The starting design is a helical minibinder of 70 residues, set against propanediol dehydratase from Lactobacillaceae. All structures and binding outcomes described here come from computation, and none has been measured.

Target sequence: MEINKPAIFIAKASDSEKFQTALYGIEEEGIPFREINDSDINNLSSMTTVEKAYQAALSSKLGVGLAYDDQYAYLHQKNLPAAEPLFKVSISKQESINHLGTNAARLVKGIPFKDIEEKGE

Starting binder: SLEDDLKELFKYFSKKDQKEFMKLFKKYQKSVADEKELRKLVNLYIAFAKEGASAKTIIKLLKIAVKIVQ

Co-folded model of the target and the binder:
């Protein structure tokens, strides 16, 4: 798989299988995605999960990044402030994790999102 | 009209959020003068709001749009 192809970039901070349903959401929308690590972004492993999502977005030609740990998953976009991800979702909320993946793809497409259960609104 | 579309969108916004949106929207308008394109963006945001996106989320989408056209 060529590293320079446009794709949503995904940085994991956990081996949690709970994120897998987000990948199904992206795949259903037909947007390519790729998992990244320290060989792609220097010191990625030492960053916070929010920072990982932001750096994934900056490095992605599609400008969209995802990252997750044992507690949360984040959707970020390269034009947002680093501390302000678009979505933060509990990893335990599996329907919302699936929709987080869908919404990463829909952000690329510029079309309305599926509902996500998150705090604040 | 653009004004009517903004009124429809703002049914989903607090007064504080309306002010923040308009500050950013005026920046967007400095780069995008075509009323058809402006209405297209506002109607897209109405669609986002109808699907449950918060005013806070829509403001973030507008921050992205402003950055792209600058």

The binder meets the target with its third and fourth helices. On helix 3, Phe48 lies against the target loop of Ile111, Pro112 and Phe113, and Glu51 touches the proline. On helix 4, Thr57 and Leu61 also meet target Phe113, while Lys60, Ile64 and Lys67 cover the patch around target Asn79, Leu80 and Leu86. Binder Lys63 forms a salt bridge with target Glu84. Each mutant is made from, and compared with, the best design so far, called the reference.

## Mutant 1: positions 44 and 68

The pair p.Leu44Tyr/p.Ile68Glu is predicted to bind better than the start. Both original side chains only graze the target. Tyr44 now rests on target Gly110 and hydrogen bonds to its backbone, while Glu68 hydrogen bonds to target Asn79. Polar groups plausibly suit these loops, though the two contributions cannot be separated. This mutant becomes the reference.

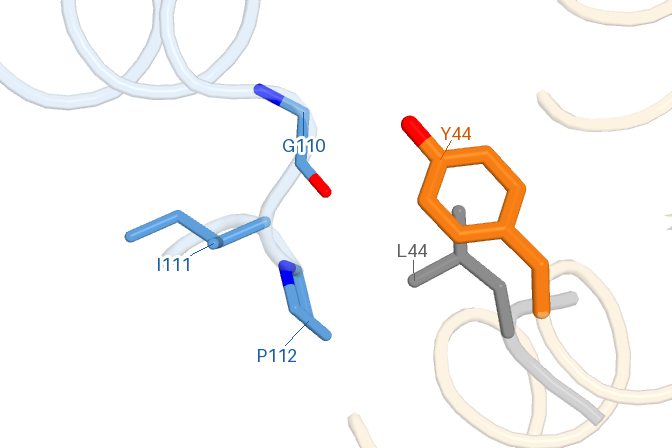
The p.Leu44Tyr site beside target Gly110, Ile111 and Pro112, with the old side chain gray, the new one orange and the target's residues blue. In every panel, a dashed line is a polar contact in that particular model; the text goes by what most predictions agree on, which may be fewer bonds.

## Mutant 2: position 48

With p.Phe48Tyr, predicted binding is stronger. The ring keeps its contacts with target Ile111, Pro112 and Phe113, and the added hydroxyl hydrogen bonds to the Ile111 backbone. Loops often leave backbone groups free to pair, so this bond is a likely source of the gain. The mutation is kept.

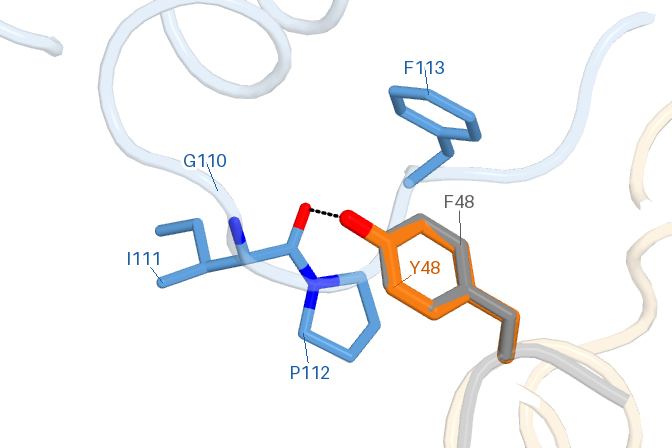
Mutation p.Phe48Tyr against target Gly110 to Phe113.

## Mutant 3: position 48

The p.Tyr48Ile mutant is predicted to bind much more weakly. Isoleucine still touches target Pro112 and Phe113, but its side chain cannot hydrogen bond. Binder Glu51 and Thr57 also lose their contacts, and new packing by Tyr44 apparently fails to compensate. The reference keeps Tyr48.

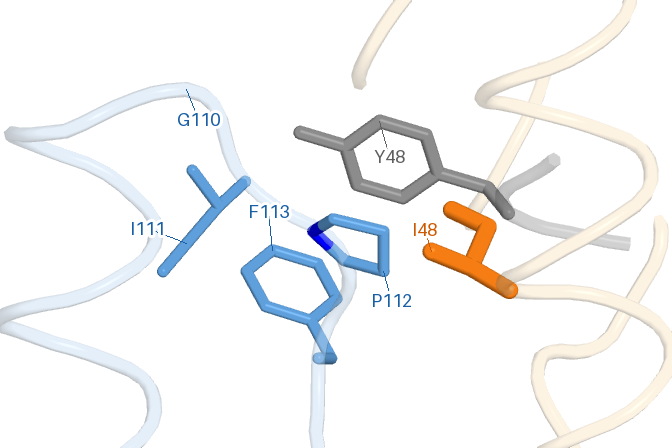
Target Gly110 to Phe113 around p.Tyr48Ile.

## Mutant 4: positions 47 and 48

Together, p.Ala47Ile/p.Tyr48Phe are expected to reduce affinity sharply. Phe48 preserves the ring packing but gives up the bond to target Ile111, and Ile47, despite its bulk, only brushes target Pro112, as alanine does. Mutant 2 suggests that the missing hydroxyl explains at least part of the loss. Neither mutation is kept.

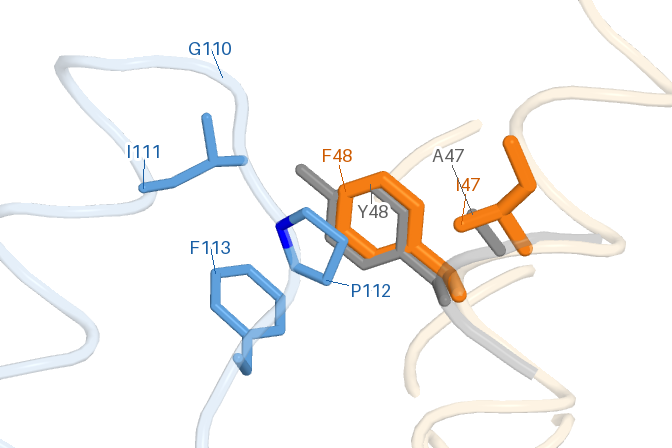
Mutations p.Ala47Ile/p.Tyr48Phe beside target Gly110 to Phe113.

## Mutant 5: positions 52, 56 and 67

The combination p.Gly52Lys/p.Lys56Thr/p.Lys67Thr is predicted to boost binding and becomes the reference. Lys52, in the loop between the helices, skims target Asp115 as glycine does. Thr56 loses a marginal contact with target Glu121, and Thr67 takes over the packing on target Asn79. Attraction between Lys52 and the aspartate is conceivable, but the contacts do not explain the gain.

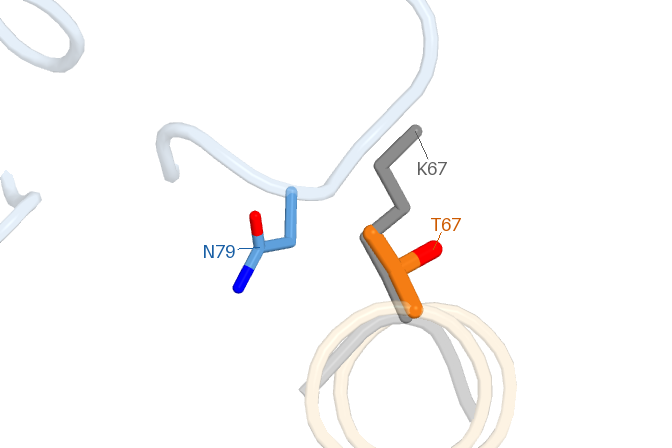
Mutation p.Lys67Thr next to target Asn79.

## Mutant 6: positions 64 and 67

Predicted binding is far weaker for p.Ile64Leu/p.Thr67Asp, which is discarded. In the reference, Ile64 fits against target Gln77, Asn79 and Leu80, and Thr67 against Asn79. The mutant cannot be placed reliably, so its contacts are unknown. Either leucine's different branching or the new negative charge could be responsible.

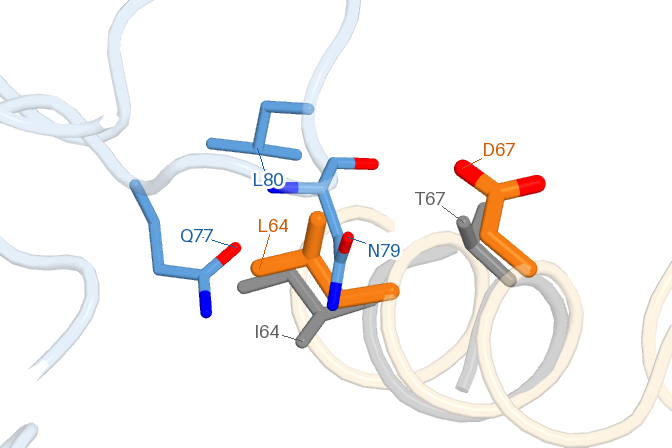
Mutations p.Ile64Leu/p.Thr67Asp laid onto the reference pose, with target Gln77, Asn79 and Leu80.

## Mutant 7: position 67

The reversion p.Thr67Lys leaves predicted binding about the same. Both side chains lie against target Asn79. This suggests that the gain in mutant 5 owes more to position 52, position 56 or both. Thr67 stays in the reference.

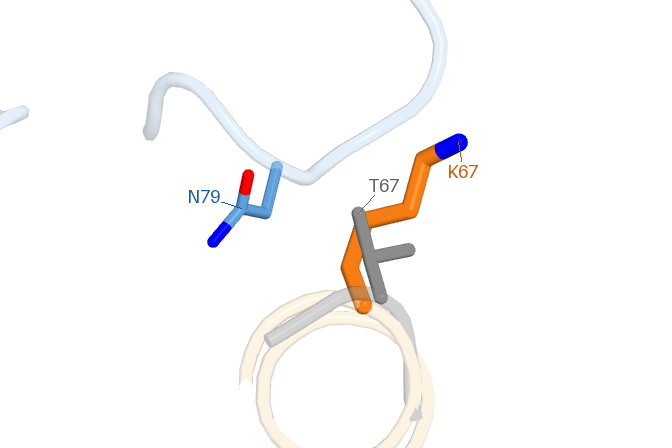
Target Asn79 beside p.Thr67Lys.

## Mutant 8: positions 44, 47 and 61

The mutant p.Tyr44Phe/p.Ala47Gly/p.Leu61Phe is predicted to bind far worse and is dropped. No dependable bound arrangement emerges, and chemistry offers several possible causes. Phe44 lacks the hydroxyl that bonds to target Gly110, glycine tends to destabilize helices, and Phe61 puts a larger group where leucine meets target Phe113.

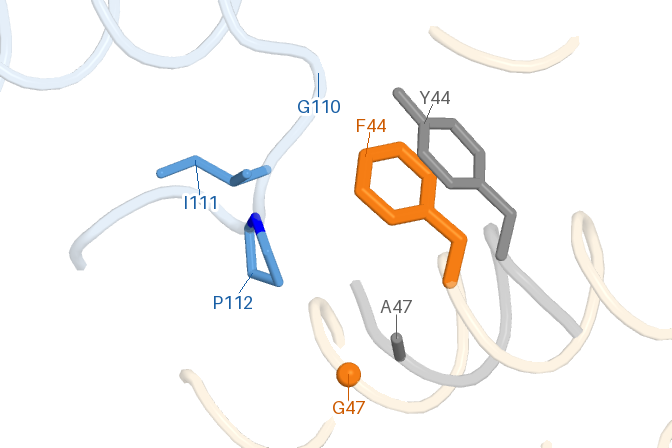
Mutations p.Tyr44Phe/p.Ala47Gly near target Gly110, Ile111 and Pro112.

## Mutant 9: positions 51, 57 and 64

Combining p.Glu51His/p.Thr57Tyr/p.Ile64Ser is predicted to diminish binding greatly. In the reference, Glu51 touches target Pro112 and Thr57 sits against target Phe87 and Phe113. Tyrosine may crowd the latter site, while serine removes most of the nonpolar surface of Ile64. The mutant's placement is too uncertain to check either idea, and the reference stands.

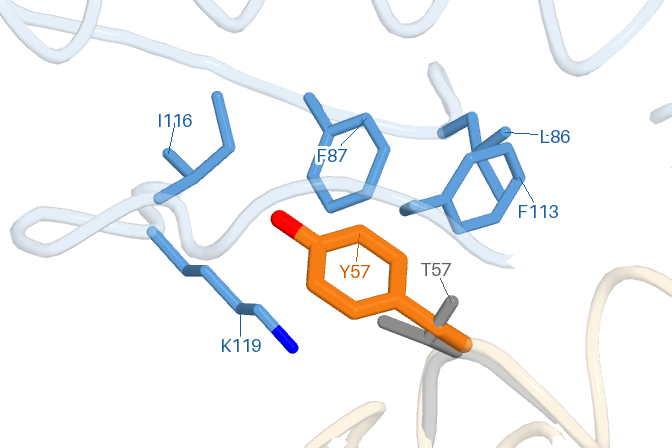
Mutation p.Thr57Tyr overlaid on the reference pose, near target Leu86, Phe87 and Phe113.

## Mutant 10: positions 47, 57 and 63

For p.Ala47Leu/p.Thr57Asn/p.Lys63Ile, predicted binding is much weaker. The mutations add bulk near target Pro112, put a polar amide where threonine meets two target rings, and remove the charge that pairs with target Glu84. No trustworthy complex is available to show which matters, and none is retained.

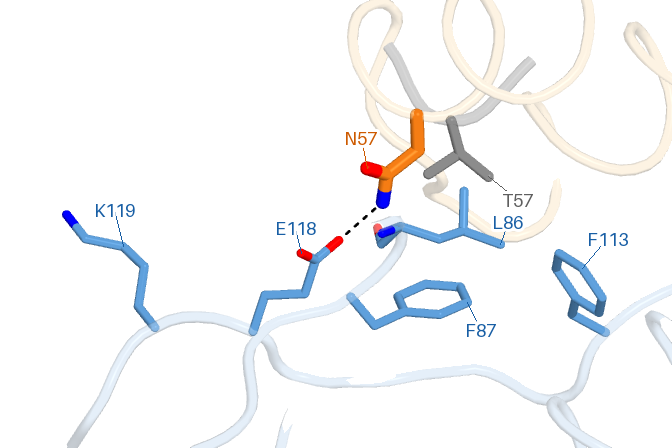
Target Leu86, Phe87, Phe113 and Glu118 around p.Thr57Asn.

## Mutant 11: positions 44, 48 and 68

The set p.Tyr44Leu/p.Tyr48Glu/p.Glu68Asp is expected to reduce affinity greatly and is not kept. Leu44 lies along target Gly110 to Pro112 but loses tyrosine's hydrogen bond. Glu48 bonds to the backbone of target Phe113 instead of Ile111, and Asp68 makes only glancing contact with target Asn79. Burying a charge at 48 against nonpolar residues may be costly, although that effect is not isolated.

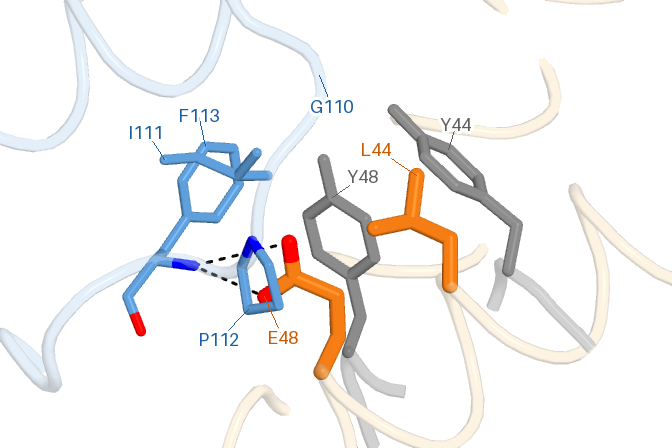
Mutations p.Tyr44Leu/p.Tyr48Glu along target Gly110 to Phe113.

## Mutant 12: positions 60, 61 and 68

With p.Lys60Arg/p.Leu61Val/p.Glu68Ser, the binder is predicted to bind far more weakly. Reference Lys60 lies across target Leu80 and Leu86 and hydrogen bonds to the Pro85 backbone. Arginine keeps the charge but changes the geometry, while valine and serine shorten their side chains. Any of these could spoil the fit, since the mutant has no well-defined position to inspect. The reference is unchanged.

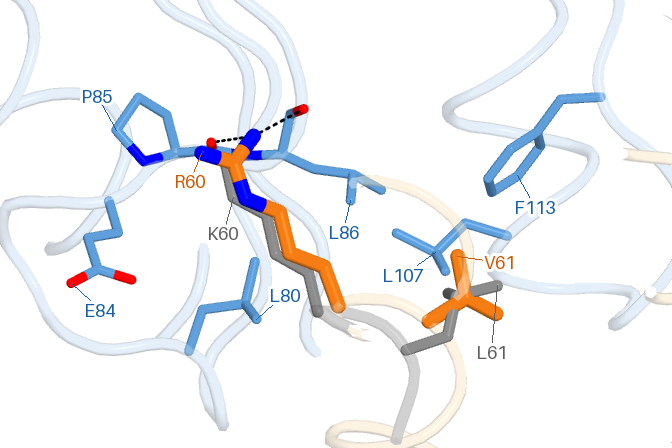
Mutations p.Lys60Arg/p.Leu61Val with target Leu80, Pro85, Leu86 and Phe113.

## Mutant 13: position 60

On its own, p.Lys60Tyr is predicted to diminish binding severely, and no reliable complex results. Lysine offers a flexible hydrocarbon stem to the target's leucines and an amine to the backbone of target Pro85. A rigid ring probably cannot do both jobs, and Lys60 is retained.

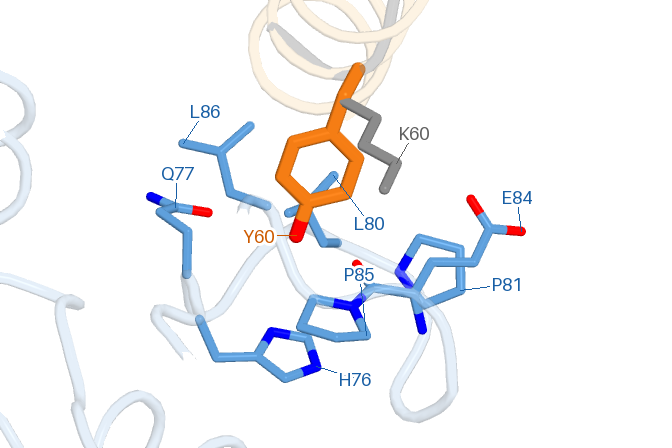
Mutation p.Lys60Tyr laid onto the reference pose, among target Leu80, Glu84, Pro85 and Leu86.

## Mutant 14: positions 61 and 63

Predicted binding is essentially unchanged by p.Leu61Met/p.Lys63Ile. Methionine maintains the contact with target Phe113, and Ile63 exchanges the salt bridge to target Glu84 for packing on target Leu80. The bridge therefore seems dispensable, though opposing effects might cancel. The reference stays as it is.

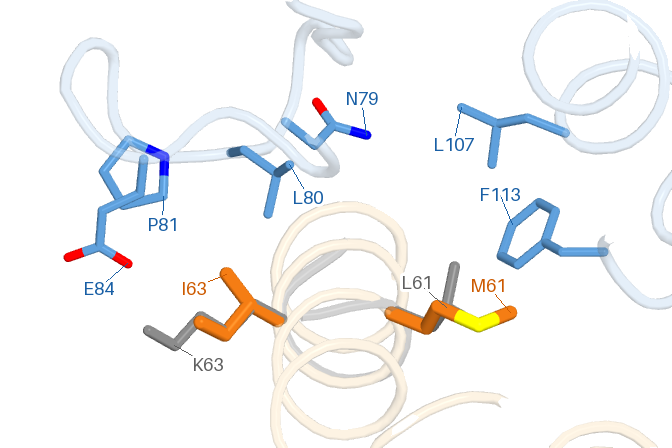
Mutations p.Leu61Met/p.Lys63Ile near target Leu80, Glu84, Leu107 and Phe113.

## Mutant 15: position 48

The p.Tyr48Asn mutant is predicted to bind more tightly and becomes the reference. Asn48 touches target Pro112 and hydrogen bonds to the backbone of Phe113 instead of Ile111. Binder Tyr44 loses its bond to target Gly110 but spreads onto Ile111 and Pro112, and the proline gains contact with binder Ala47 while losing Glu51. A small, neutral amide apparently satisfies the backbone while letting its neighbors do the packing.

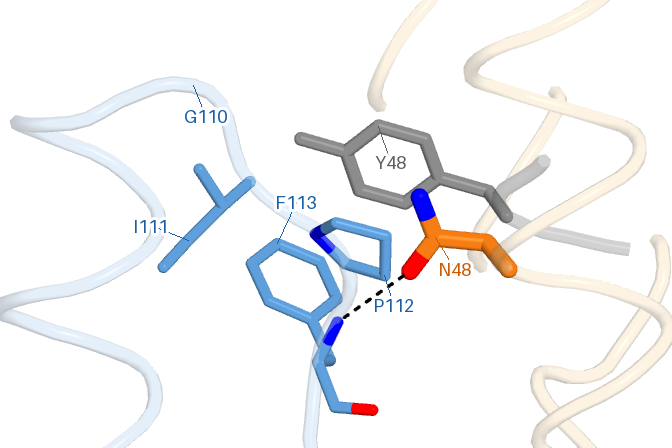
Mutation p.Tyr48Asn facing target Gly110 to Phe113.

## Mutant 16: positions 44 and 68

The pair p.Tyr44Met/p.Glu68Leu is predicted to bind much worse and is set aside. Where tyrosine covers target Gly110 to Pro112, methionine scarcely reaches Gly110. Leu68 cannot hydrogen bond to target Asn79, and binder Thr67 loses its bond to that residue's backbone. Both sites may contribute to the loss.

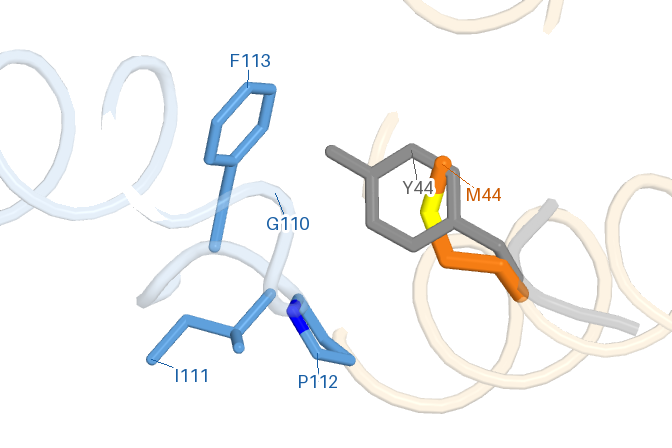
Target Gly110 to Phe113 beside p.Tyr44Met.

## Mutant 17: position 61

Introducing p.Leu61Tyr is expected to reduce affinity steeply, so Leu61 remains. Leucine nestles against target Leu86 and Phe113, whereas the mutant cannot be positioned with confidence. Given that methionine is tolerated in mutant 14, this nonpolar site probably accepts a flexible chain more readily than a bulky ring with a hydroxyl.

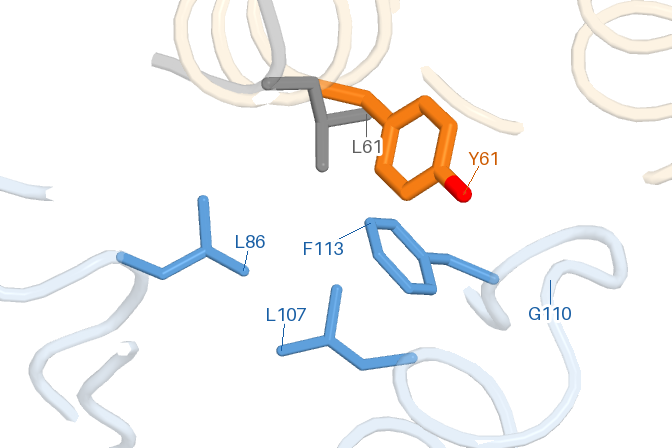
Mutation p.Leu61Tyr among target Leu86, Leu107, Gly110 and Phe113.

## What the predictions favor

The best design overall is mutant 15, which carries p.Leu44Tyr/p.Phe48Asn/p.Gly52Lys/p.Lys56Thr/p.Lys67Thr/p.Ile68Glu. It is predicted to bind far better than the start, with a confidently modelled interface.

Final binder: SLEDDLKELFKYFSKKDQKEFMKLFKKYQKSVADEKELRKLVNYYIANAKEKASATTIIKLLKIAVTEVQ

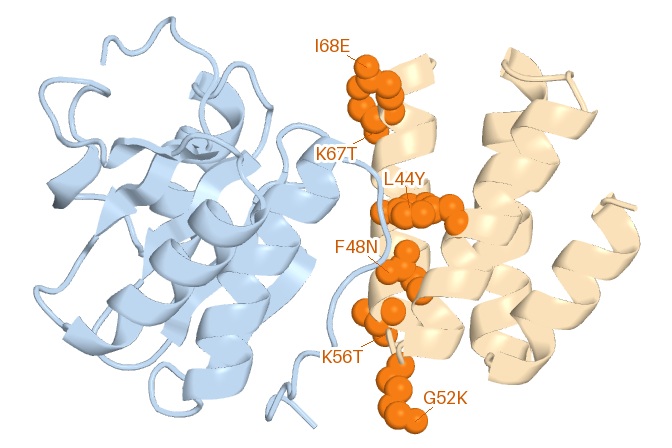
The whole final complex, with the target pale blue, the binder pale orange and side chains that differ from the start as orange spheres.

Along the target loop from Gly110 to Phe113, the predictions favor packing combined with hydrogen bonds to the backbone. Binder position 48 does best with a neutral hydrogen-bonding side chain, asparagine ahead of tyrosine, alongside an aromatic Tyr44 and a small Ala47. Nearby, Lys52 rests against target Asp115.

On helix 4, they favor lysine at 60 and a medium-sized nonpolar residue at 61, flanked by compact Thr57 and branched Ile64. Polar Thr67 and Glu68 hydrogen bond to target Asn79, while positions 63 and 67 allow some variation. The evidence for 44, 47, 57, 64 and 68 is less direct because it comes only from combined mutations.

The clearest things to avoid, for predicted affinity, are tyrosine at 60 or 61 and a side chain at 48 that cannot hydrogen bond to the target's backbone.